# Swapping side chains on a minibinder for a DinB-like protein

The binder covers a mostly helical surface of a DinB-like domain-containing protein from Bacillales. Nonpolar and charged side chains share this surface, with loops along its edge. The binder, a 65-residue minibinder, lays two helices and their connecting loop against it.

Target sequence: MDISNELIESMLVKFKSERKWTLQAIQQLSEEDITWAPNSVSNSIANLVAHIRGCGHSRIETIFLNIPDTRDRDKEFEHGLIMTKEQAFNKTKEAFDIIILFLEHLKINPKLLLSQPSLNLPPLTYSQVNNETTILNLMIAMVREIHYHTGQIIYIAKIRKGQLVWQYNEN

Starting binder: SAAEIRIKNAFEYFQVALKRSGVQNTYEKLKLFYEKNKDDMDEEQKKKFKELMEAIKKKEEEEAQ

A model of the two together, with the target as the first chain:
């Protein structure tokens, strides 16, 4: 049994499942529900979607794909952030697709899980992630970070719509 | 080298992206990577990246219709 392969497959199963439920939740909402916030200090679904998309950008696109950093983290949490339902759906799908593609890539070379993220980038670009000793540690941090925010997305969706309808056969 | 590893990893990542249906904005990302890293590529690598860019562009155009 190869531990690296088991870890990659386990994370893939979880991210694919989470993508499915989060997208279904968003799809059941009105345009107004996307920008709704419970109060002036709480995030809307728009904020949470912008944030998870930003996480994918910072942790995968800039670090591993060397794409120029275009993230504006302050705007992700701006109260009243405008986002359409279509934008929320597409940004959510992109965030998960980035993570899932990266994991599928790691299946080709599972030993990369134990390599350091910093080998691919100048230290200045990702000082916050330089505390991650391995790609595995980075991916575990992504599991926690993404789930934390998608949990809030689904909770807000239930506040706004009530009971959600789930399609268990969809991927 | 670090550059060799970065170029190899990115090529493999975008090959995986080419094989997946419904993945968005992959051409734009690959083009940005190529422009930033082409000076560290030999001619064979440049050719392979340009071919991959064309394939992904074609796929995204077809899926957008």
């Amino acid at each position: 049994m190869d531990i690296s392969n088991e870890l990659i497959e386990s994370m893939l199963v979880k991210f694919k499942s989470e993508r499915k439920w989060t997208l279904q939740a968003i799809q059941q909402l009105s345009e107004e529900d996307i920008t709704w916030a419970p109060n002036s200090v709480s995030n809307s679904i728009a904020n949470l979607v912008a944030h998870i998309r930003g996480c994918g950008h910072s942790r995968i696109e800039t670090i591993f794909l060397n794409i120029p950093d275009t993230r504006d983290r302050d705007k992700e949490f701006e109260h009243g952030l405008i986002m359409t339902k279509e934008q929320a759906f597409n940004k959510t799908k992109e965030a998960f697709d980035i993570i899932i593609l990266f994991l599928e890539h790691l299946k080709i070379n599972p030993k990369l899980l134990l390599s350091q993220p910093s080998l691919n980038l100048p230290p200045l670009t990702y000082s916050q992630v330089n505390n991650e000793t391995t790609i595995l540690n980075l991916m575990i941090a992504m599991v926690r970070e993404i789930h934390y925010h998608t949990g809030q997305i689904i909770y807000i969706a239930k506040i706004r719509k009530g009971q959600l309808v789930w399609q268990y056969n969809e991927n | 080298s670090a550059a060799e590893i970065r170029i190899k990893n990115a090529f493999e990542y975008f090959q995986v992206a080419l094989k997946r249906s419904g993945v968005q904005n992959t051409y734009e990302k690959l083009k940005l990577f190529y422009e930033k890293n082409k000076d560290d590529m030999d001619e064979e690598q440049k050719k392979k990246f340009k071919e991959l860019m064309e394939a992904i562009k074609k796929k995204e155009e077809e899926e957008a219709q």

All structures here come from models, and all binding effects are predicted from those models rather than measured. Each design makes one or more swaps in the baseline, the best binder so far, and is compared with it.

## 1. R6Y

The predicted effect of R6Y on binding is favorable. In the binder's first helix, arginine packs only against target N66. Tyrosine keeps that contact, adds F64, and hydrogen-bonds to S118 and the backbone of L119. A ring with a polar tip seems to suit this mix of aromatic surface and loop. R6Y joins the baseline.

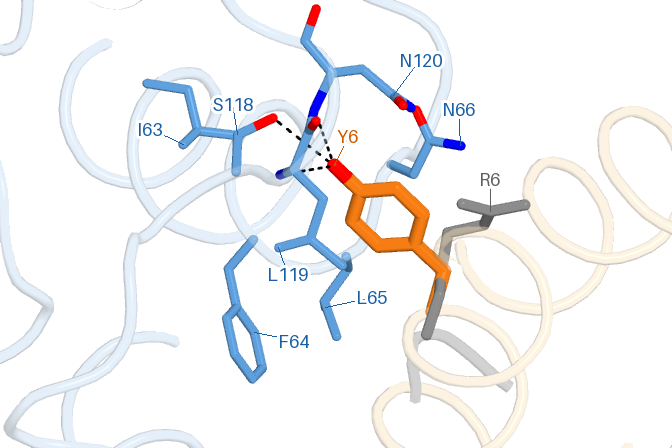
R6Y near target F64, N66, S118 and L119, with the old side chain gray, the new one orange and target residues blue. These views use one predicted model apiece and draw its polar contacts as dashes; the description keeps to bonds found in a majority of the models.

## 2. N9I + K29A + K36L

In the model, N9I + K29A + K36L falls far short of the baseline. No reliable pose emerges. Previously, binder N9 in the first helix touches target F64. In the second helix, K29 forms a salt bridge with target E61, and K36 hydrogen-bonds to target N66. Nonpolar replacements cannot make those polar links, but no single swap can be blamed.

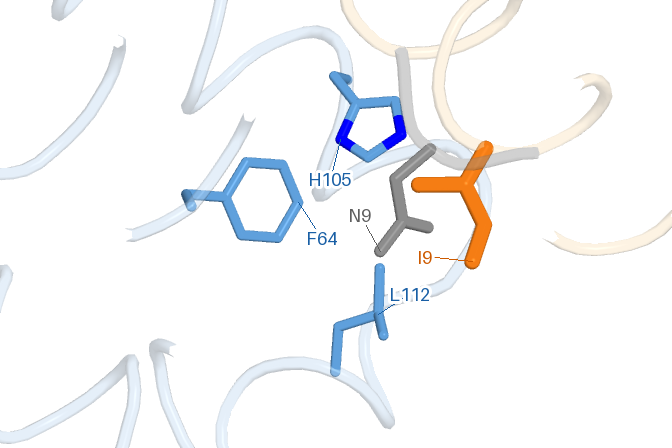
N9I, overlaid on the earlier pose, with target F64, H105 and L112.

## 3. Y6F

With Y6F, predicted affinity falls steeply. The model cannot place the binder with confidence. Phenylalanine keeps the ring that lies against target F64 and N66 but lacks the hydroxyl, which suggests that the hydrogen bonds to the target's S118 and L119 matter.

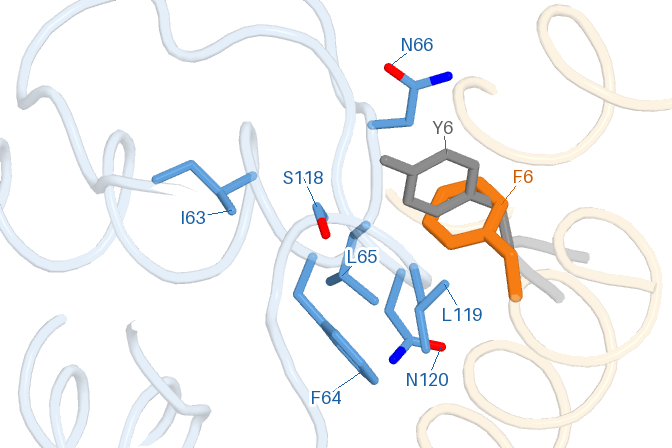
Y6F beside target F64, N66, S118 and L119.

## 4. V16I

V16I is expected to make a tighter binder. Valine, in the first helix, reaches only target H105, whereas isoleucine also meets L101 and E104. The extra carbon probably fills space against the target helix. Binder N9 gains a hydrogen bond to H105, while Y13 and R20 each give up some packing. V16I is carried forward.

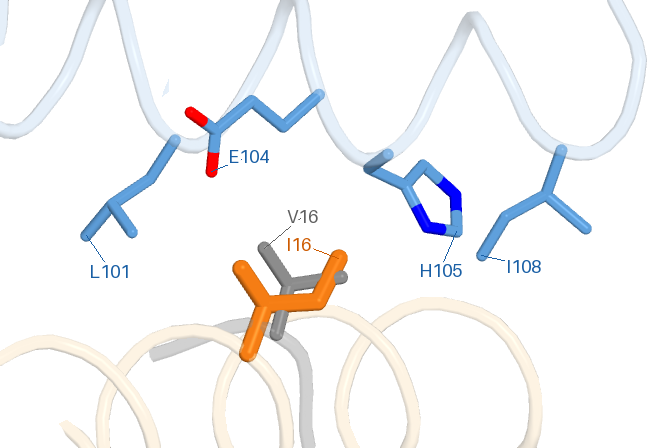
V16I beside target L101, E104, H105 and I108.

## 5. E12D

For E12D, the computed effect on binding is strongly unfavorable. Glutamate in the first helix rests against target H105, but aspartate only grazes H105 and I108. Binder Y6, L32 and F33 also lose contacts. The charge is unchanged, so shorter reach is a plausible cause.

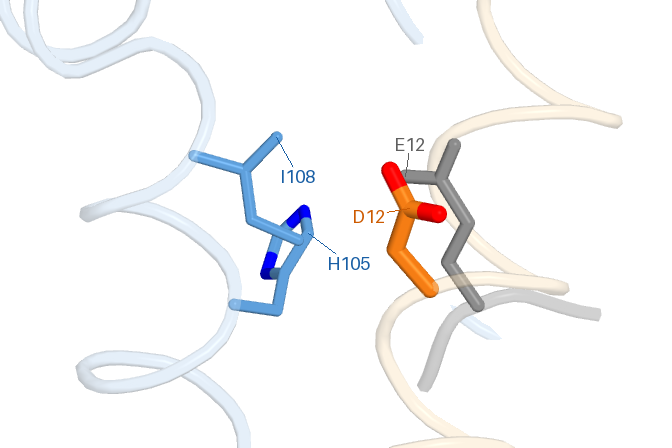
E12D beside target H105 and I108.

## 6. K29R

Modelled with K29R, the binder performs about like the baseline. Lysine packs against target E61 and I67 and forms a salt bridge with E61. Arginine loses these contacts and stays near the like charge of target R53. Small gains at binder Y6 and I16 may compensate, although N9 loses its hold on target H105. The baseline keeps K29.

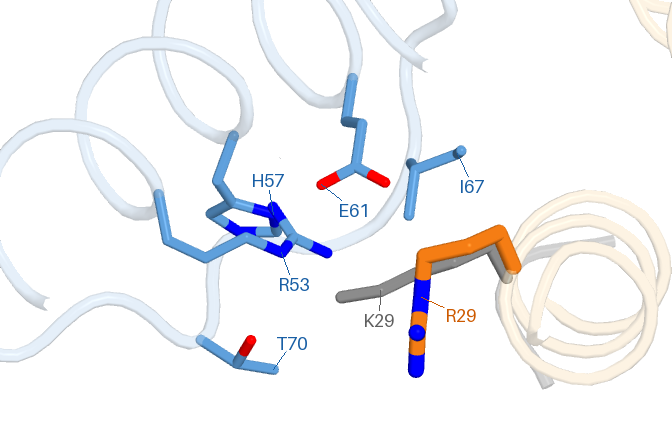
K29R among target R53, H57, E61 and I67.

## 7. K36R

With K36R, expected affinity drops sharply. Lysine hydrogen-bonds to both the side chain and backbone of target N66 and packs against N66 and P68. Arginine yields no dependable pose. Positive charge alone appears insufficient, perhaps because the broader tip fits this loop poorly.

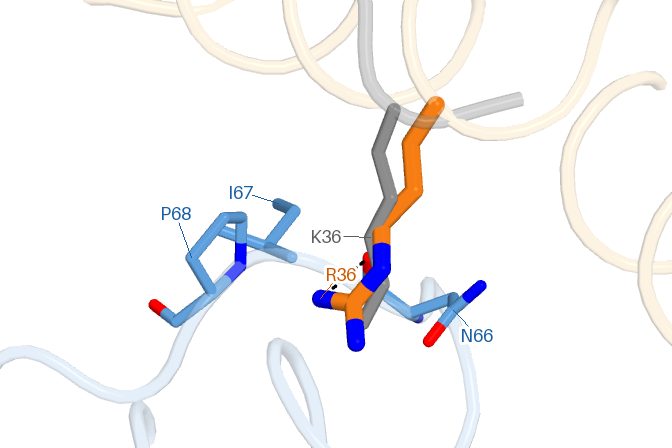
K36R beside target N66, I67 and P68.

## 8. K36L

K36L is predicted to make a much looser binder. Leucine still touches target N66 and P68 but cannot make lysine's hydrogen bonds. Binder Y6 trades N66 for target P122 and P123, and F33 loses target I67. Packing alone seems a poor substitute for the lysine amine.

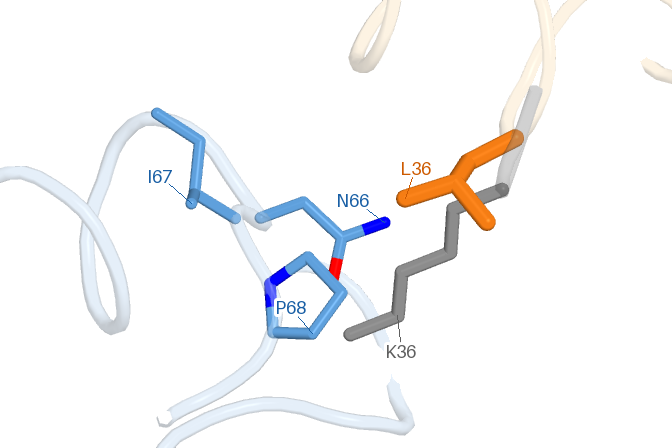
K36L beside target N66, I67 and P68.

## 9. G22Q

The modelled effect of G22Q on binding is very unfavorable. Glycine, in the binder's connecting loop, makes a backbone hydrogen bond to target K93. With glutamine the placement becomes uncertain. A side chain may crowd the target or disfavor a turn that glycine adopts easily.

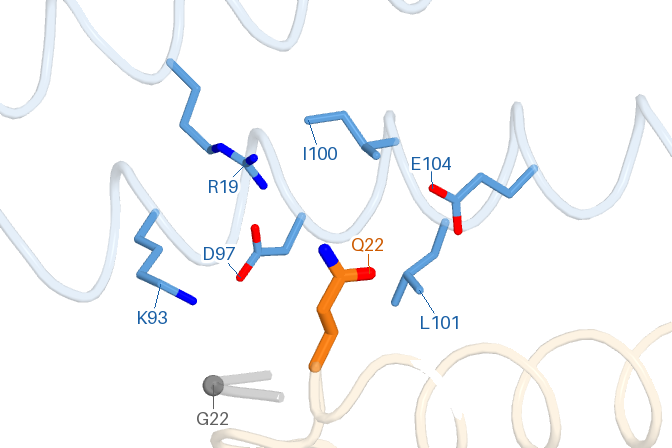
G22Q, overlaid on the earlier pose, near target K93, D97 and I100.

## 10. R20W

With R20W, the binder underperforms the baseline by a wide margin in the prediction. This loop arginine forms a salt bridge with target E104, despite lying near target R19. Tryptophan instead packs against I100, L101 and E104, and binder N9 loses its hydrogen bond to target H105. The added nonpolar contact apparently cannot replace the charge pair.

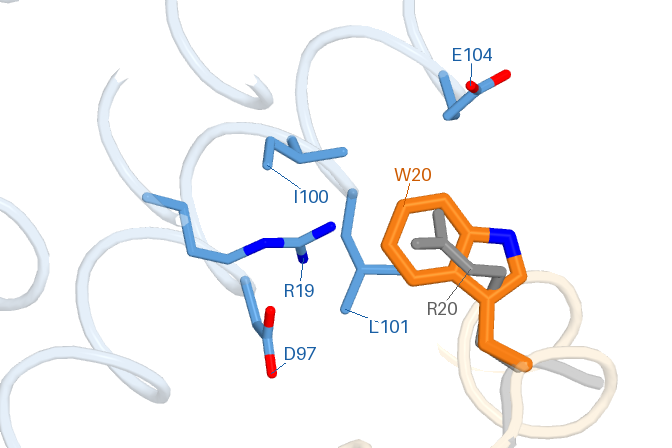
R20W among target R19, I100, L101 and E104.

## 11. K36E

With K36E, computed affinity falls a long way. No convincing pose is found. Glutamate reverses the charge and cannot donate hydrogen bonds to target N66. Together with the arginine and leucine results, this points to a need for lysine's particular shape and donor group.

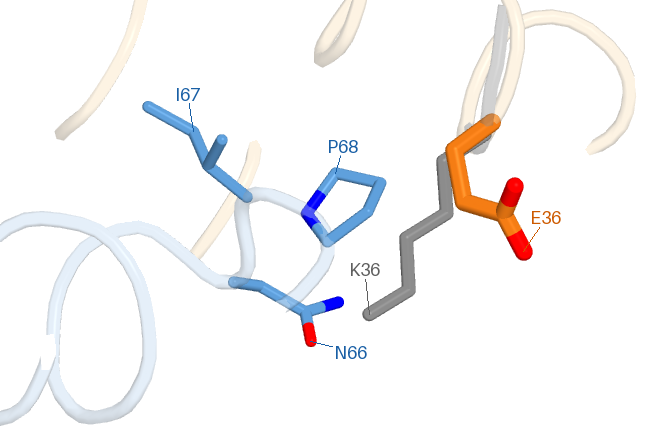
K36E, overlaid on the earlier pose, with target N66, I67 and P68.

## 12. Y13I

Y13I is expected to loosen binding greatly. From the first helix, tyrosine sits against the target's nonpolar L65, L101 and F102. Isoleucine leaves the pose unresolved, possibly because a short, branched chain cannot span this patch.

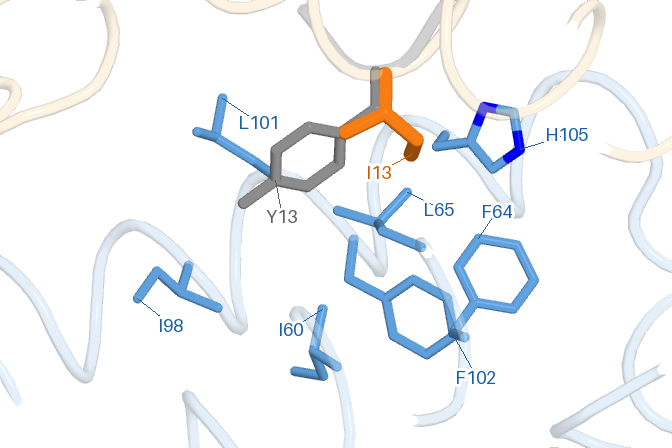
Y13I, overlaid on the earlier pose, near target L65, L101 and F102.

## 13. G22E

For G22E, the predicted effect on binding is heavily unfavorable. Glutamate could in principle pair with target K93, which bonds to the glycine backbone, yet no trustworthy pose results. As with glutamine, crowding or loop strain is a reasonable guess.

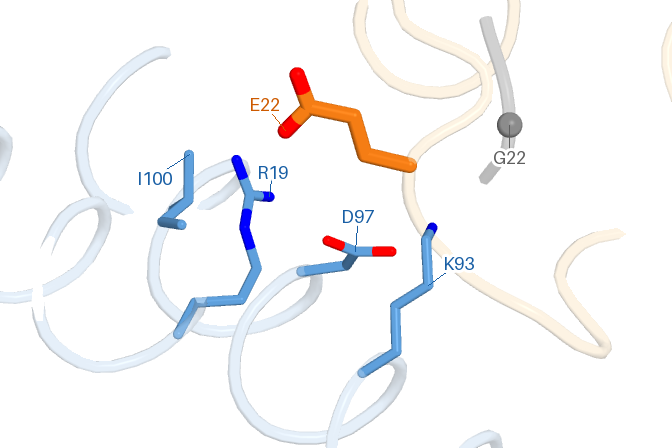
G22E, overlaid on the earlier pose, near target R19, K93 and D97.

## 14. A10D

Modelled with A10D, the binder trails the baseline badly. Alanine in the first helix only brushes target L65, and the aspartate variant has no clear placement. So light a contact explains little, though a charge beside leucine may be costly to bury.

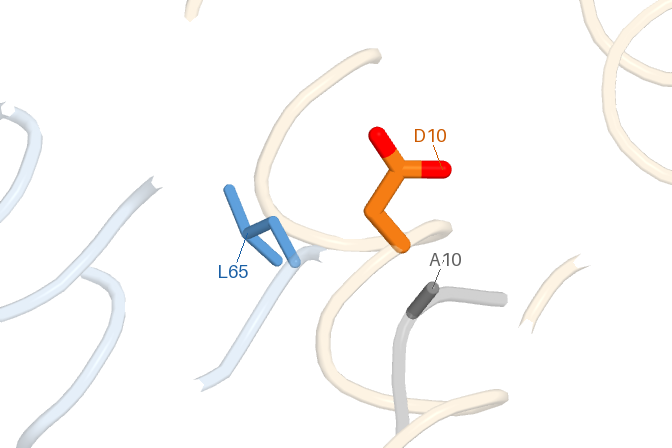
A10D beside target L65.

## 15. I5K + T26S + K29R

With I5K + T26S + K29R, predicted affinity rises. In the first helix, lysine touches target L119 as isoleucine does. Position 26, in the second helix, has no consistent target contact either way. R29 packs against target E61 but loses the salt bridge and the I67 contact.

Elsewhere, binder Y13 gains a hydrogen bond to the backbone of target I98, and V23 meets target L101. These shifts may help, but no single swap can be credited, and K29R alone is about neutral. All three enter the baseline.

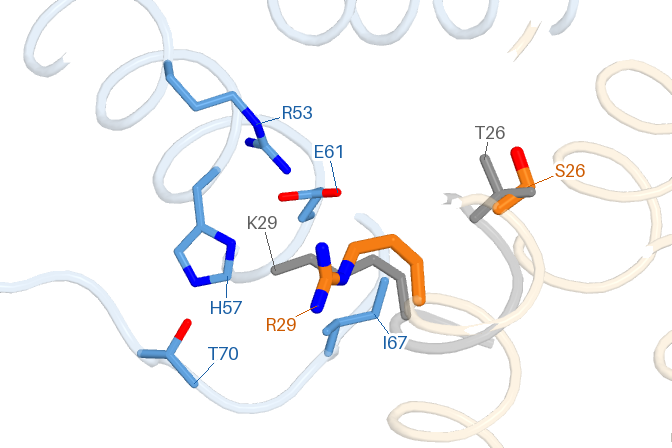
K29R and T26S, with target R53, H57, E61 and I67.

## 16. Y6R

Y6R is predicted to make a looser binder. Tyrosine now packs against target F64, N66, L119 and N120 and hydrogen-bonds to the backbone of the last two. Arginine retains only N66. This mirrors design 1 and supports a role for tyrosine in holding that target loop.

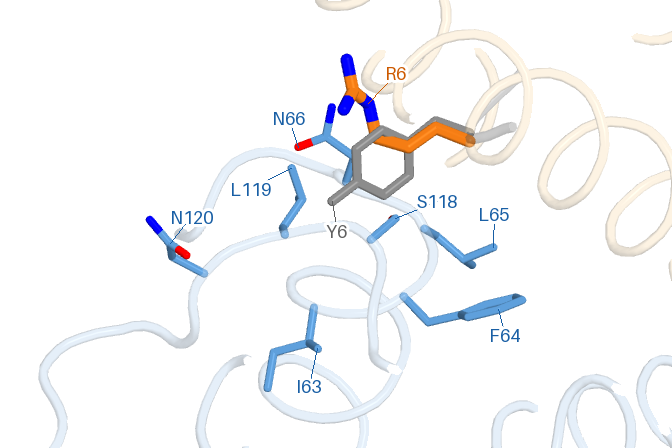
Y6R beside target F64, N66, L119 and N120.

## 17. R20D

The computed effect of R20D on binding is unfavorable. Arginine packs against target L101 and pairs with E104, whereas aspartate hardly reaches L101 and carries the same charge as E104. Binder Y13 also loses its hydrogen bond, and F14 and F33 lose target I67. As with tryptophan, the missing salt bridge probably contributes.

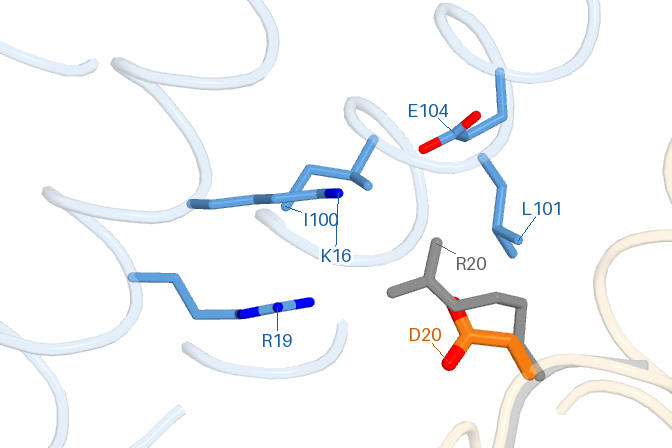
R20D near target R19, L101 and E104.

## 18. Y13W

In the model, Y13W leaves the binder far behind the baseline. It has no well-defined pose. Tryptophan may be too bulky for the patch formed by target L65, L101 and F102, and it is unlikely to reproduce tyrosine's bond to the I98 backbone.

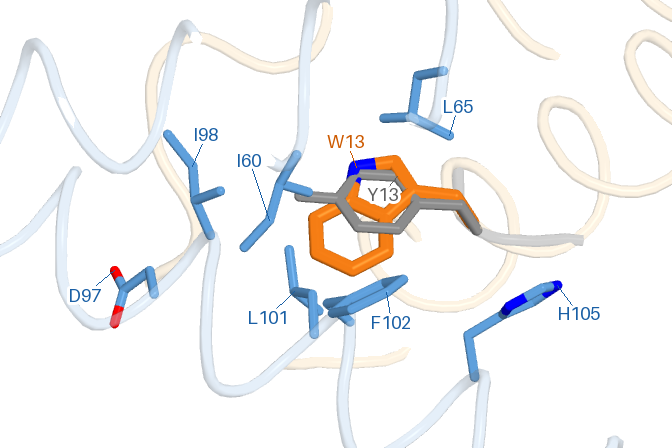
Y13W, overlaid on the earlier pose, near target L65, I98, L101 and F102.

## 19. Y13F + V23I + R29Y

With Y13F + V23I + R29Y, expected affinity falls markedly. The model settles on no pose. Binder position 13 loses the hydroxyl that can bond to target I98, loop position 23 grows where valine touches target L101, and position 29 loses its charge beside target E61. Their separate effects are unknown.

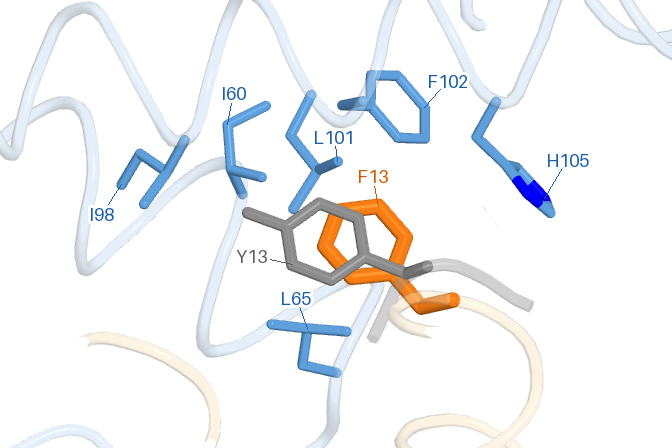
Y13F among target L65, I98, L101 and F102.

## What the target wants

Design 15 is the best overall, carrying I5K + R6Y + V16I + T26S + K29R. Its modelled interface is confident, and it is predicted to bind far better than the start.

Final binder: SAAEKYIKNAFEYFQIALKRSGVQNSYERLKLFYEKNKDDMDEEQKKKFKELMEAIKKKEEEEAQ

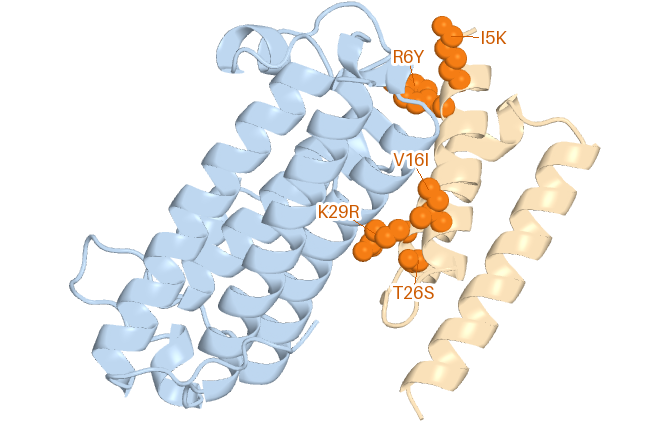
The final complex, with the target pale blue, the binder pale orange and side chains that differ from the start as orange spheres.

The predictions favor close packing along the target helix bearing L101 and H105. Binder position 13 prefers tyrosine against target L65, L101 and F102. Position 16 prefers isoleucine to valine, and position 12 prefers the reach of glutamate to aspartate.

Around that patch, they favor specific polar links from the binder: Y6 to the target backbone at L119 and N120, R20 to target E104, the G22 backbone to target K93, and K36 to target N66. Position 29 accepts lysine or arginine, while the swaps at 5 and 26 are untested alone.

The predictions argue against removing the hydroxyl at binder position 6, placing an acid at 10, shrinking or enlarging the side chain at 13, losing the positive charge at 20, or adding a side chain at 22. At 36, they disfavor every tested replacement for lysine, even arginine.